A proline sits partway along a helix, with a leucine on either side and charged residues a short way off. It marks the site we are looking at on a putative uroporphyrin-III C-methyltransferase from Pseudomonadota. Our binder is a nanobody of 118 residues.

Here is the target: MAPIALQRVYDVRAPFSPHTFLTDRLWPRGIAKARLEGVSWLKEVAPSTALRQAFHHAQLDWPAFVARYRDELAVNPRAWLPLVLLLRQGESLTLLYGSRDSQCNQAVALRDWLLEQLSAGE

And here is the starting nanobody: EVQLVESGGGVVQPGGSLRLSCAASGFTISSYLMAWYRQAAGIERELIASIFNNGITAYVDSVKGRFTISRDNSENTMYLQMNSLRAEDTGLYYCARHDDDDPSKDYWGQGTLVTVSS

Modelled complex:
């Protein structure tokens, strides 16, 4: 079983597993709160507003965004360490994202970071 | 104003149990990722247990199976049940509410001391 699944928030509906997390800083436009009942909105793990805006406005390419996002994660373990602990307990996670780009969004970078941290903590 | 007040610490023998409380005011605990940290002498605070806003829980390996984090939303209070205590569990225990953006703006209690000694 893959330990971390990525799903676009607009492509899914309740019910959700209890290990489903919305990783956007802003609530997805057009999604009612009731539609994501059971999902944890984990805003503290999202890229900073400045970083998200720089990427959205094409001031950073994907590799540069990833590098800066990883720097933000490295100094803020309180935001993501609980997710690593769930993975250590044998749980699978689902990370929801709003972006139309399924390959170059923050949830992809976060998944890669979490798997790296899980391996390092073994 | 946001406040977190820990209580329930004390002196206990190895193998004993304690239950810590974190009474919250100024916010609803079920709306936030809440956590217990501990700080042993000469060491930085370490995360030991978390409870997500939907009620799921996560633990570090050193306490898993011995400690249980929980909350009572009607009392706006988070708990840490500590069983099978060991000397290395000695330290100050803090509850925390993490800020959405800035860890320097996290809210912490004053801490409650747990001493495990024979």
């Amino acid at each position: 079983m893959a330990p971390i699944a990525l799903q676009r928030v607009y492509d899914v509906r309740a019910p959700f597993s209890p290990h489903t997390f919305l990783t956007d800083r802003l609530w997805p436009r057009g999604i009612a709160k009731a539609r994501l009942e059971g999902v944890s909105w984990l805003k503290e793990v999202a890229p900073s507003t400045a970083l998200r805006q720089a990427f959205h406005h094409a001031q950073l390419d994907w590799p540069a965004f990833v590098a800066r996002y990883r720097d933000e994660l490295a100094v803020n373990p309180r935001a993501w360490l609980p997710l690593v602990l769930l993975l250590r307990q044998g749980e699978s996670l689902t990370l929801l994202y709003g972006s139309r780009d399924s390959q170059c969004n923050q949830a992809v970078a976060l998944r890669d970071w979490l798997l790296e941290q899980l391996s390092a903590g073994e | 104003e946001v406040q977190l007040v820990e209580s329930g610490g004390g002196v206990v023998q190895p193998g004993g149990s304690l239950r810590l409380s974190c009474a919250a005011s100024g916010f609803t605990i079920s709306s936030y990722l809440m956590a217990w940290y501990r700080q042993a002498a000469g060491i930085e605070r370490e995360l030991i247990a978390s409870i997500f806003n939907n009620g799921i829980t996560a633990y570090v390996d050193s306490v898993k199976g011995r400690f249980t984090i929980s909350r009572d939303n009607s009392e706006n209070t988070m708990y840490l049940q500590m069983n099978s205590l060991r000397a290395e569990d000695t330290g100050l225990y803090y509850c925390a509410r993490h800020d959405d953006d800035d860890p320097s703006k996290d809210y912490w209690g004053q801490g409650t001391l747990v001493t495990v000694s024979s």

Every structure and outcome that follows is computed, and none is measured in an experiment. Numbering runs sequentially along each chain, with no antibody scheme.

At the start, the binder's CDR2 loop lies over that proline, Pro82, and its hydrophobic neighbours, while an acidic CDR3 faces target Arg25, Lys43 and Arg78. Each variant is made from the best design so far, which we call the baseline, and compared with it.

Where S104G is made, in CDR3, the binder's predicted affinity climbs. The serine has no stable partner, and the glycine only grazes target Val75. Further away, binder Ser31 and Leu33 gain backbone hydrogen bonds to target Lys43 and Glu44, while binder Asp100 loses both its salt bridge to Lys43 and its repulsive approach to Glu44. Glycine's flexibility may let the loops settle differently. We carry this swap forward.

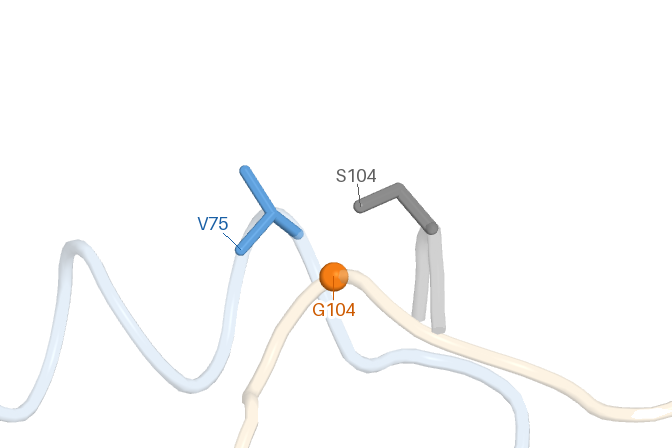
S104G beside target Val75, with the old binder laid onto the new pose, the old side chain in gray, the new residue in orange and the target in blue. Only one of the repeated predictions is pictured each time, with dashes for its possible hydrogen bonds; the discussion ignores those that don't recur across predictions.

Next we look at N54G, in CDR2, and the predicted call is no real change in binding. The asparagine's hydrogen bonds to the backbone of target Pro18 and Gly38 give way to a backbone bond from glycine to target Ser40. The trade seems even, and the baseline stays.

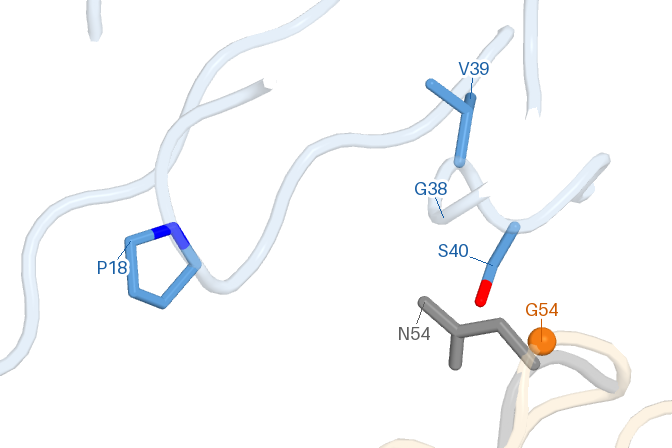
N54G with target Pro18, Gly38, Val39 and Ser40.

Benchmarked against the baseline, the P103L variant ranks lower for predicted binding. This CDR3 proline rests against target Glu72, whereas leucine finds no lasting contact, and the bond from binder Ser31 to target Lys43 disappears. The ring may be holding the loop in a useful shape.

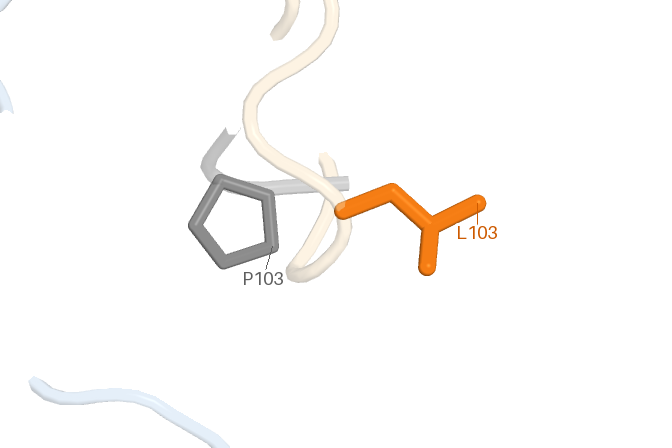
P103L, with the old binder laid onto the new pose and no target residue near enough to draw.

Where D100S is made, modelled affinity is preserved. Serine gives up the aspartate's contact with target Lys43 but keeps the hydrogen bond to target Arg25. That bond comes from the binder's backbone, which may be why the acid is dispensable. We keep the baseline.

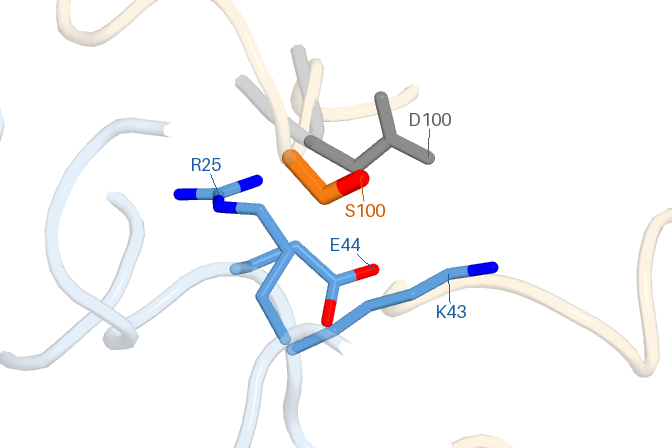
D100S with target Arg25, Lys43 and Glu44.

Now we look at F52M, in CDR2, and the prediction is sharply reduced binding. The phenylalanine nestles among target Phe21, Leu42, Pro82, Leu83 and Leu86. Methionine still reaches Phe21 and Pro82 but loses the leucines, so a slender, flexible chain apparently cannot fill the space as a broad ring does.

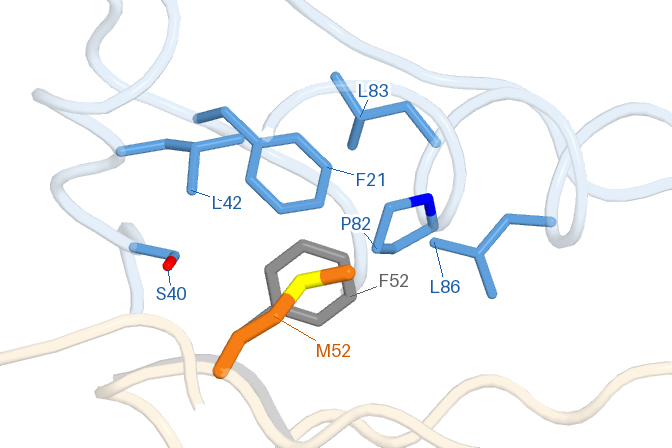
F52M among target Phe21, Leu42, Pro82, Leu83 and Leu86.

Set against the baseline, F52M+P103R ranks far lower for predicted binding. The binder cannot be placed reliably, so we have no new contacts to read. F52M is already costly alone, and arginine at binder position 103 does not rescue it.

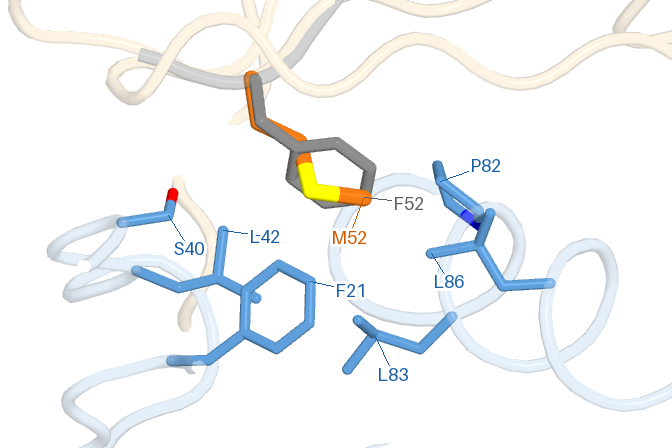
F52M near target Phe21, Leu42, Pro82 and Leu86, with the variant laid onto the earlier design's pose.

With S50R+A58P, both in CDR2, computed affinity falls steeply. In the baseline, these small residues touch target Pro82 and Leu86 respectively, but the variant yields no trustworthy arrangement. Arginine may crowd a hydrophobic surface with charge, or proline may distort the binder's backbone, and we cannot separate the two.

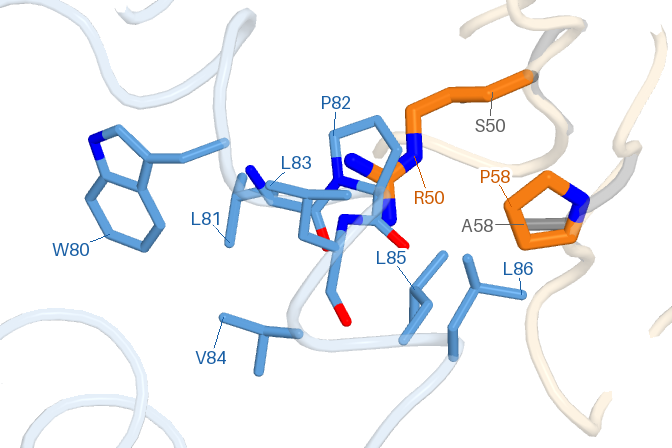
S50R+A58P along target Trp80 to Leu86, with the variant laid onto the earlier design's pose.

We turn to F52L, and the predicted call is much weaker binding. With the ring gone from the hydrophobic cluster around target Pro82, no dependable binding position emerges. Leucine and methionine both fall short, which suggests that size and shape matter here beyond hydrophobicity.

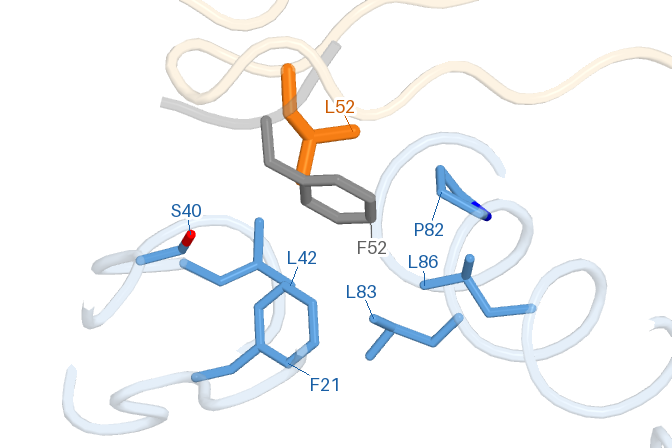
F52L with target Phe21, Leu42, Pro82, Leu83 and Leu86.

Compared with the baseline, S50L+P103S ranks lower for modelled binding. Leucine keeps the contact with target Pro82, but serine loses the proline's contact with target Glu72. The whole binder shifts, and CDR1 loses its backbone bonds to target Lys43 and Glu44. Either swap could contribute.

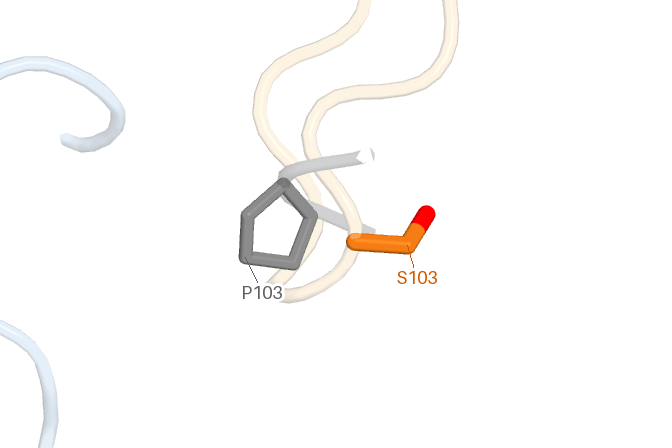
P103S, with the old binder laid onto the new pose and no target residue within drawing range.

Where D106Y is made, in CDR3, predicted affinity holds steady. The aspartate forms a salt bridge with target Arg78. Tyrosine lies against the same arginine and hydrogen bonds to target Asn76 and the backbone of Ala79, plausibly making up for the lost charge pair. The baseline is unchanged.

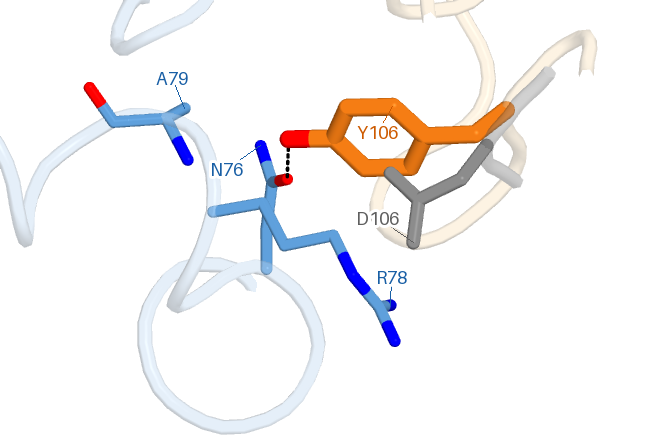
D106Y with target Asn76, Arg78 and Ala79.

Now take N54Y+D106W, where the prediction is greatly reduced binding. Tyrosine spreads over target Gly38, Val39 and Ser40 but lacks the asparagine's bond to Pro18. Tryptophan covers target Arg78 and Ala79 without a salt bridge, and binder Asp101 loses its own bridge to target Arg25. Added bulk may not repay those polar losses, though neither swap is isolated.

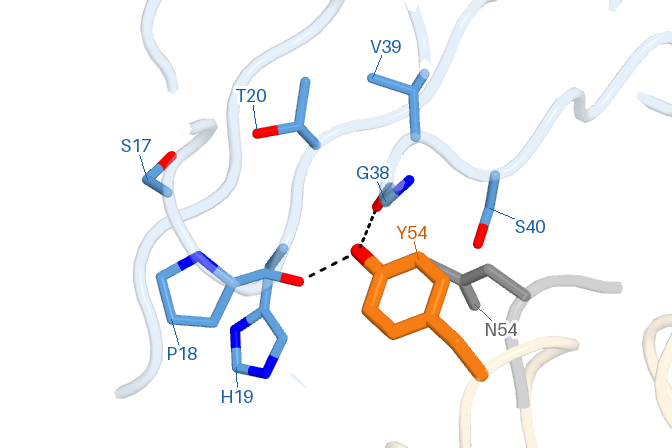
N54Y with target Pro18, His19, Gly38, Val39 and Ser40.

Benchmarked against the baseline, N53S ranks higher for predicted binding. Like asparagine, serine at this CDR2 position hydrogen bonds to target Ser40 and the backbone of Trp41, and it adds a bond from its own backbone to Ser40. In the binder's framework, Asp61 gains a bond to target Gln89. The shorter side chain may let the loop sit closer, and this variant becomes the baseline.

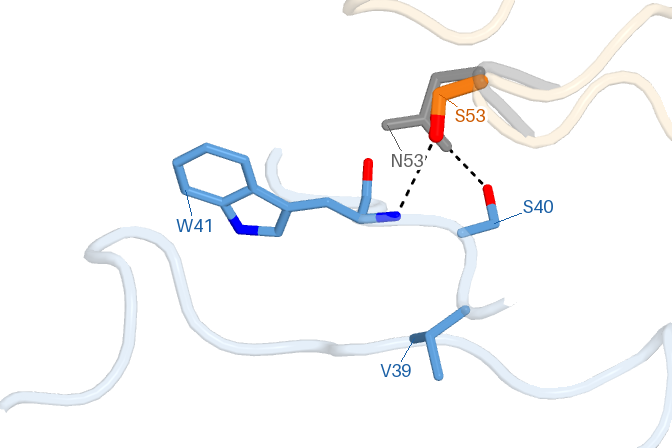
N53S with target Val39, Ser40 and Trp41.

Where P103S is made alone, expected affinity drops. The contact with target Glu72 goes, and serine finds no steady replacement. Binder Asp100 regains its salt bridge to target Lys43, but that does not suffice. Since both a hydrophobic and a polar replacement lose ground, proline's rigid shape is probably what counts.

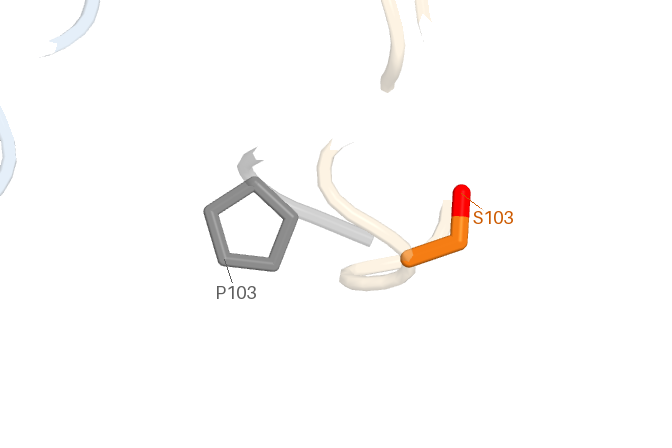
P103S, with the old binder laid onto the new pose and no target residue close enough to show.

Next comes S50F, and the predicted call is a large loss of binding. Phenylalanine touches target Pro82, as serine does, and reaches Leu85 too. Yet binder Ala58 parts from target Leu86, and binder Asp61 from target Gln89. The ring may act as a wedge, gaining contact at its neighbours' expense.

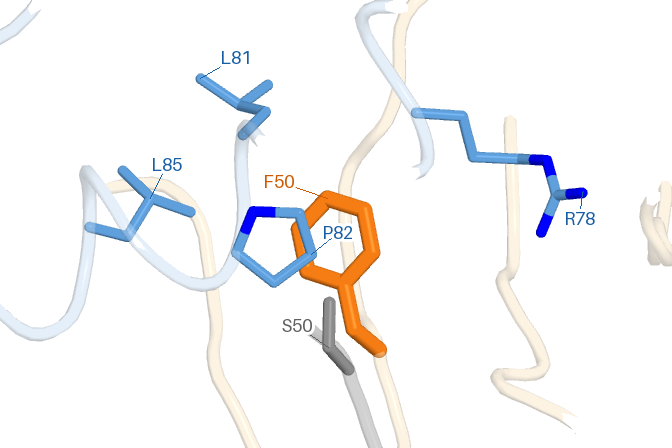
S50F with target Arg78, Leu81, Pro82 and Leu85.

Against the baseline, N54G+H98P ranks higher for computed binding. Glycine again trades the asparagine's bonds for a backbone bond to target Ser40, which binder Ser53 releases. In CDR3, proline keeps the histidine's contacts with target Glu44 and Ala79 but leaves Asn76, which binder Pro103 and Gly104 now engage. N54G is neutral on an earlier baseline, so a proline-shaped loop is a tempting explanation, but H98P is not tested alone. Both swaps go forward.

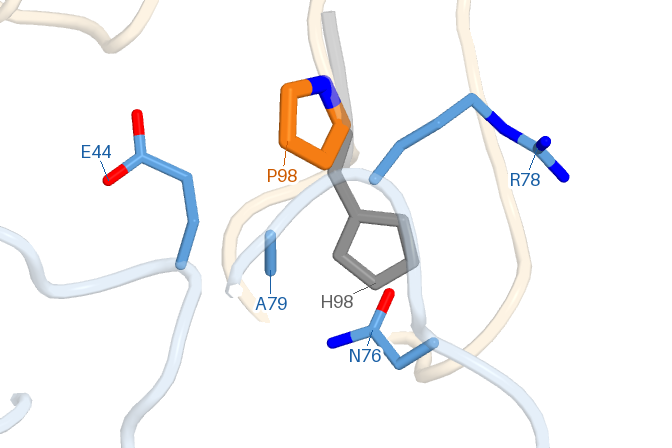
H98P with target Glu44, Asn76, Arg78 and Ala79.

With D101N, predicted affinity is preserved. The aspartate has a salt bridge to target Arg25 and hydrogen bonds to Thr49. Asparagine instead bonds to target Glu72 and the backbone of Ala46, and holds Arg25 through its own backbone. One polar network seems to stand in for another, and the baseline stays.

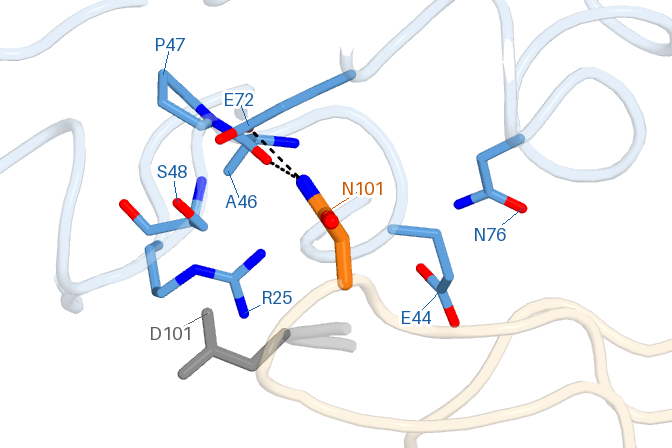
D101N with target Arg25, Ala46, Ser48 and Glu72.

We look at P98L+G104S, and the prediction is reduced binding. Leucine meets target Arg78 in place of Glu44 and Ala79, while serine loses the glycine's backbone bond to target Asn76. Both swaps alter which shapes CDR3 can adopt, and one undoes an earlier gain, so we cannot pin the loss on leucine.

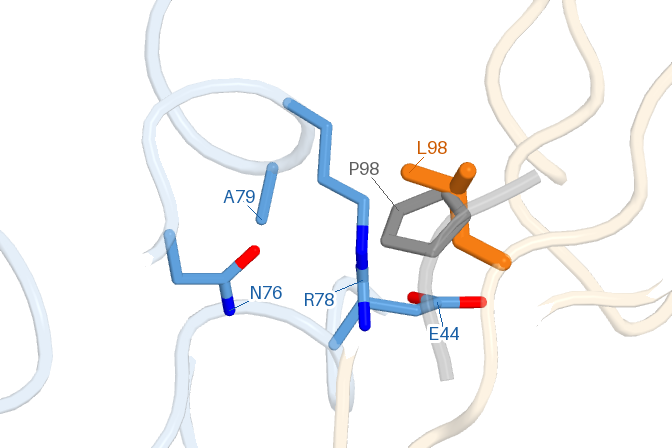
P98L with target Glu44, Asn76, Arg78 and Ala79.

Set beside the baseline, Y59I+D101N ranks about equally for predicted binding. The asparagine repeats the contacts it makes alone. In CDR2, isoleucine keeps the tyrosine's backbone bond to target Gln89, which likely explains why the side chain can change. Neither swap is kept.

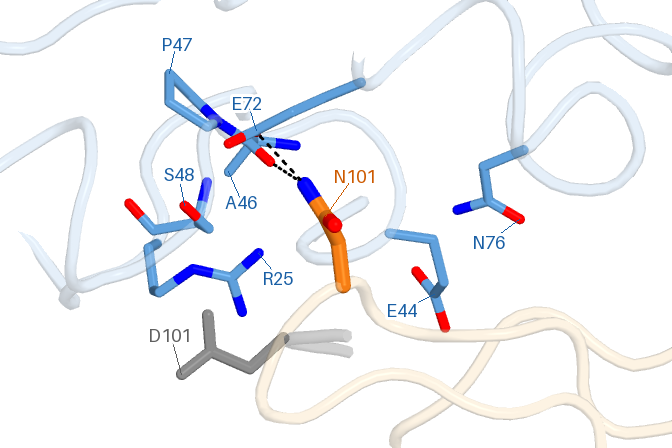
D101N in the paired variant, with target Arg25, Ala46, Ser48 and Glu72.

The best design overall is therefore N53S+N54G+H98P+S104G. Its interface is modelled with confidence, and its predicted binding is far better than that of the starting nanobody.

Here is its sequence: EVQLVESGGGVVQPGGSLRLSCAASGFTISSYLMAWYRQAAGIERELIASIFSGGITAYVDSVKGRFTISRDNSENTMYLQMNSLRAEDTGLYYCARPDDDDPGKDYWGQGTLVTVSS

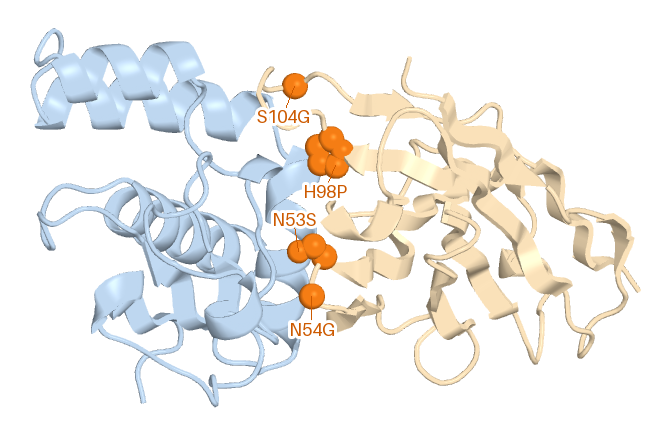
The final complex, with the target in pale blue, the binder in pale orange and the side chains that differ from the start as orange spheres.

So what does this target want from a binder? The predictions favor phenylalanine at binder position 52, seated among target Phe21, Leu42, Pro82, Leu83 and Leu86. Around it they favor small residues: serine at 50 against target Pro82, serine at 53 bonding to the backbone of target Trp41, and glycine or asparagine at 54. In CDR3 they favor residues that shape the backbone, namely Pro103, Gly104 and, in company with Gly54, Pro98, lying along target Glu44, Glu72, Asn76 and Ala79.

The binder's acids are more negotiable. Facing target Arg25 and Arg78, positions 100, 101 and 106 each accept a neutral side chain capable of hydrogen bonding, with no predicted gain. What the predictions advise against is an aliphatic replacement for binder Phe52, bulk at position 50, large aromatics at 54 and 106 together, and giving up the proline at 103.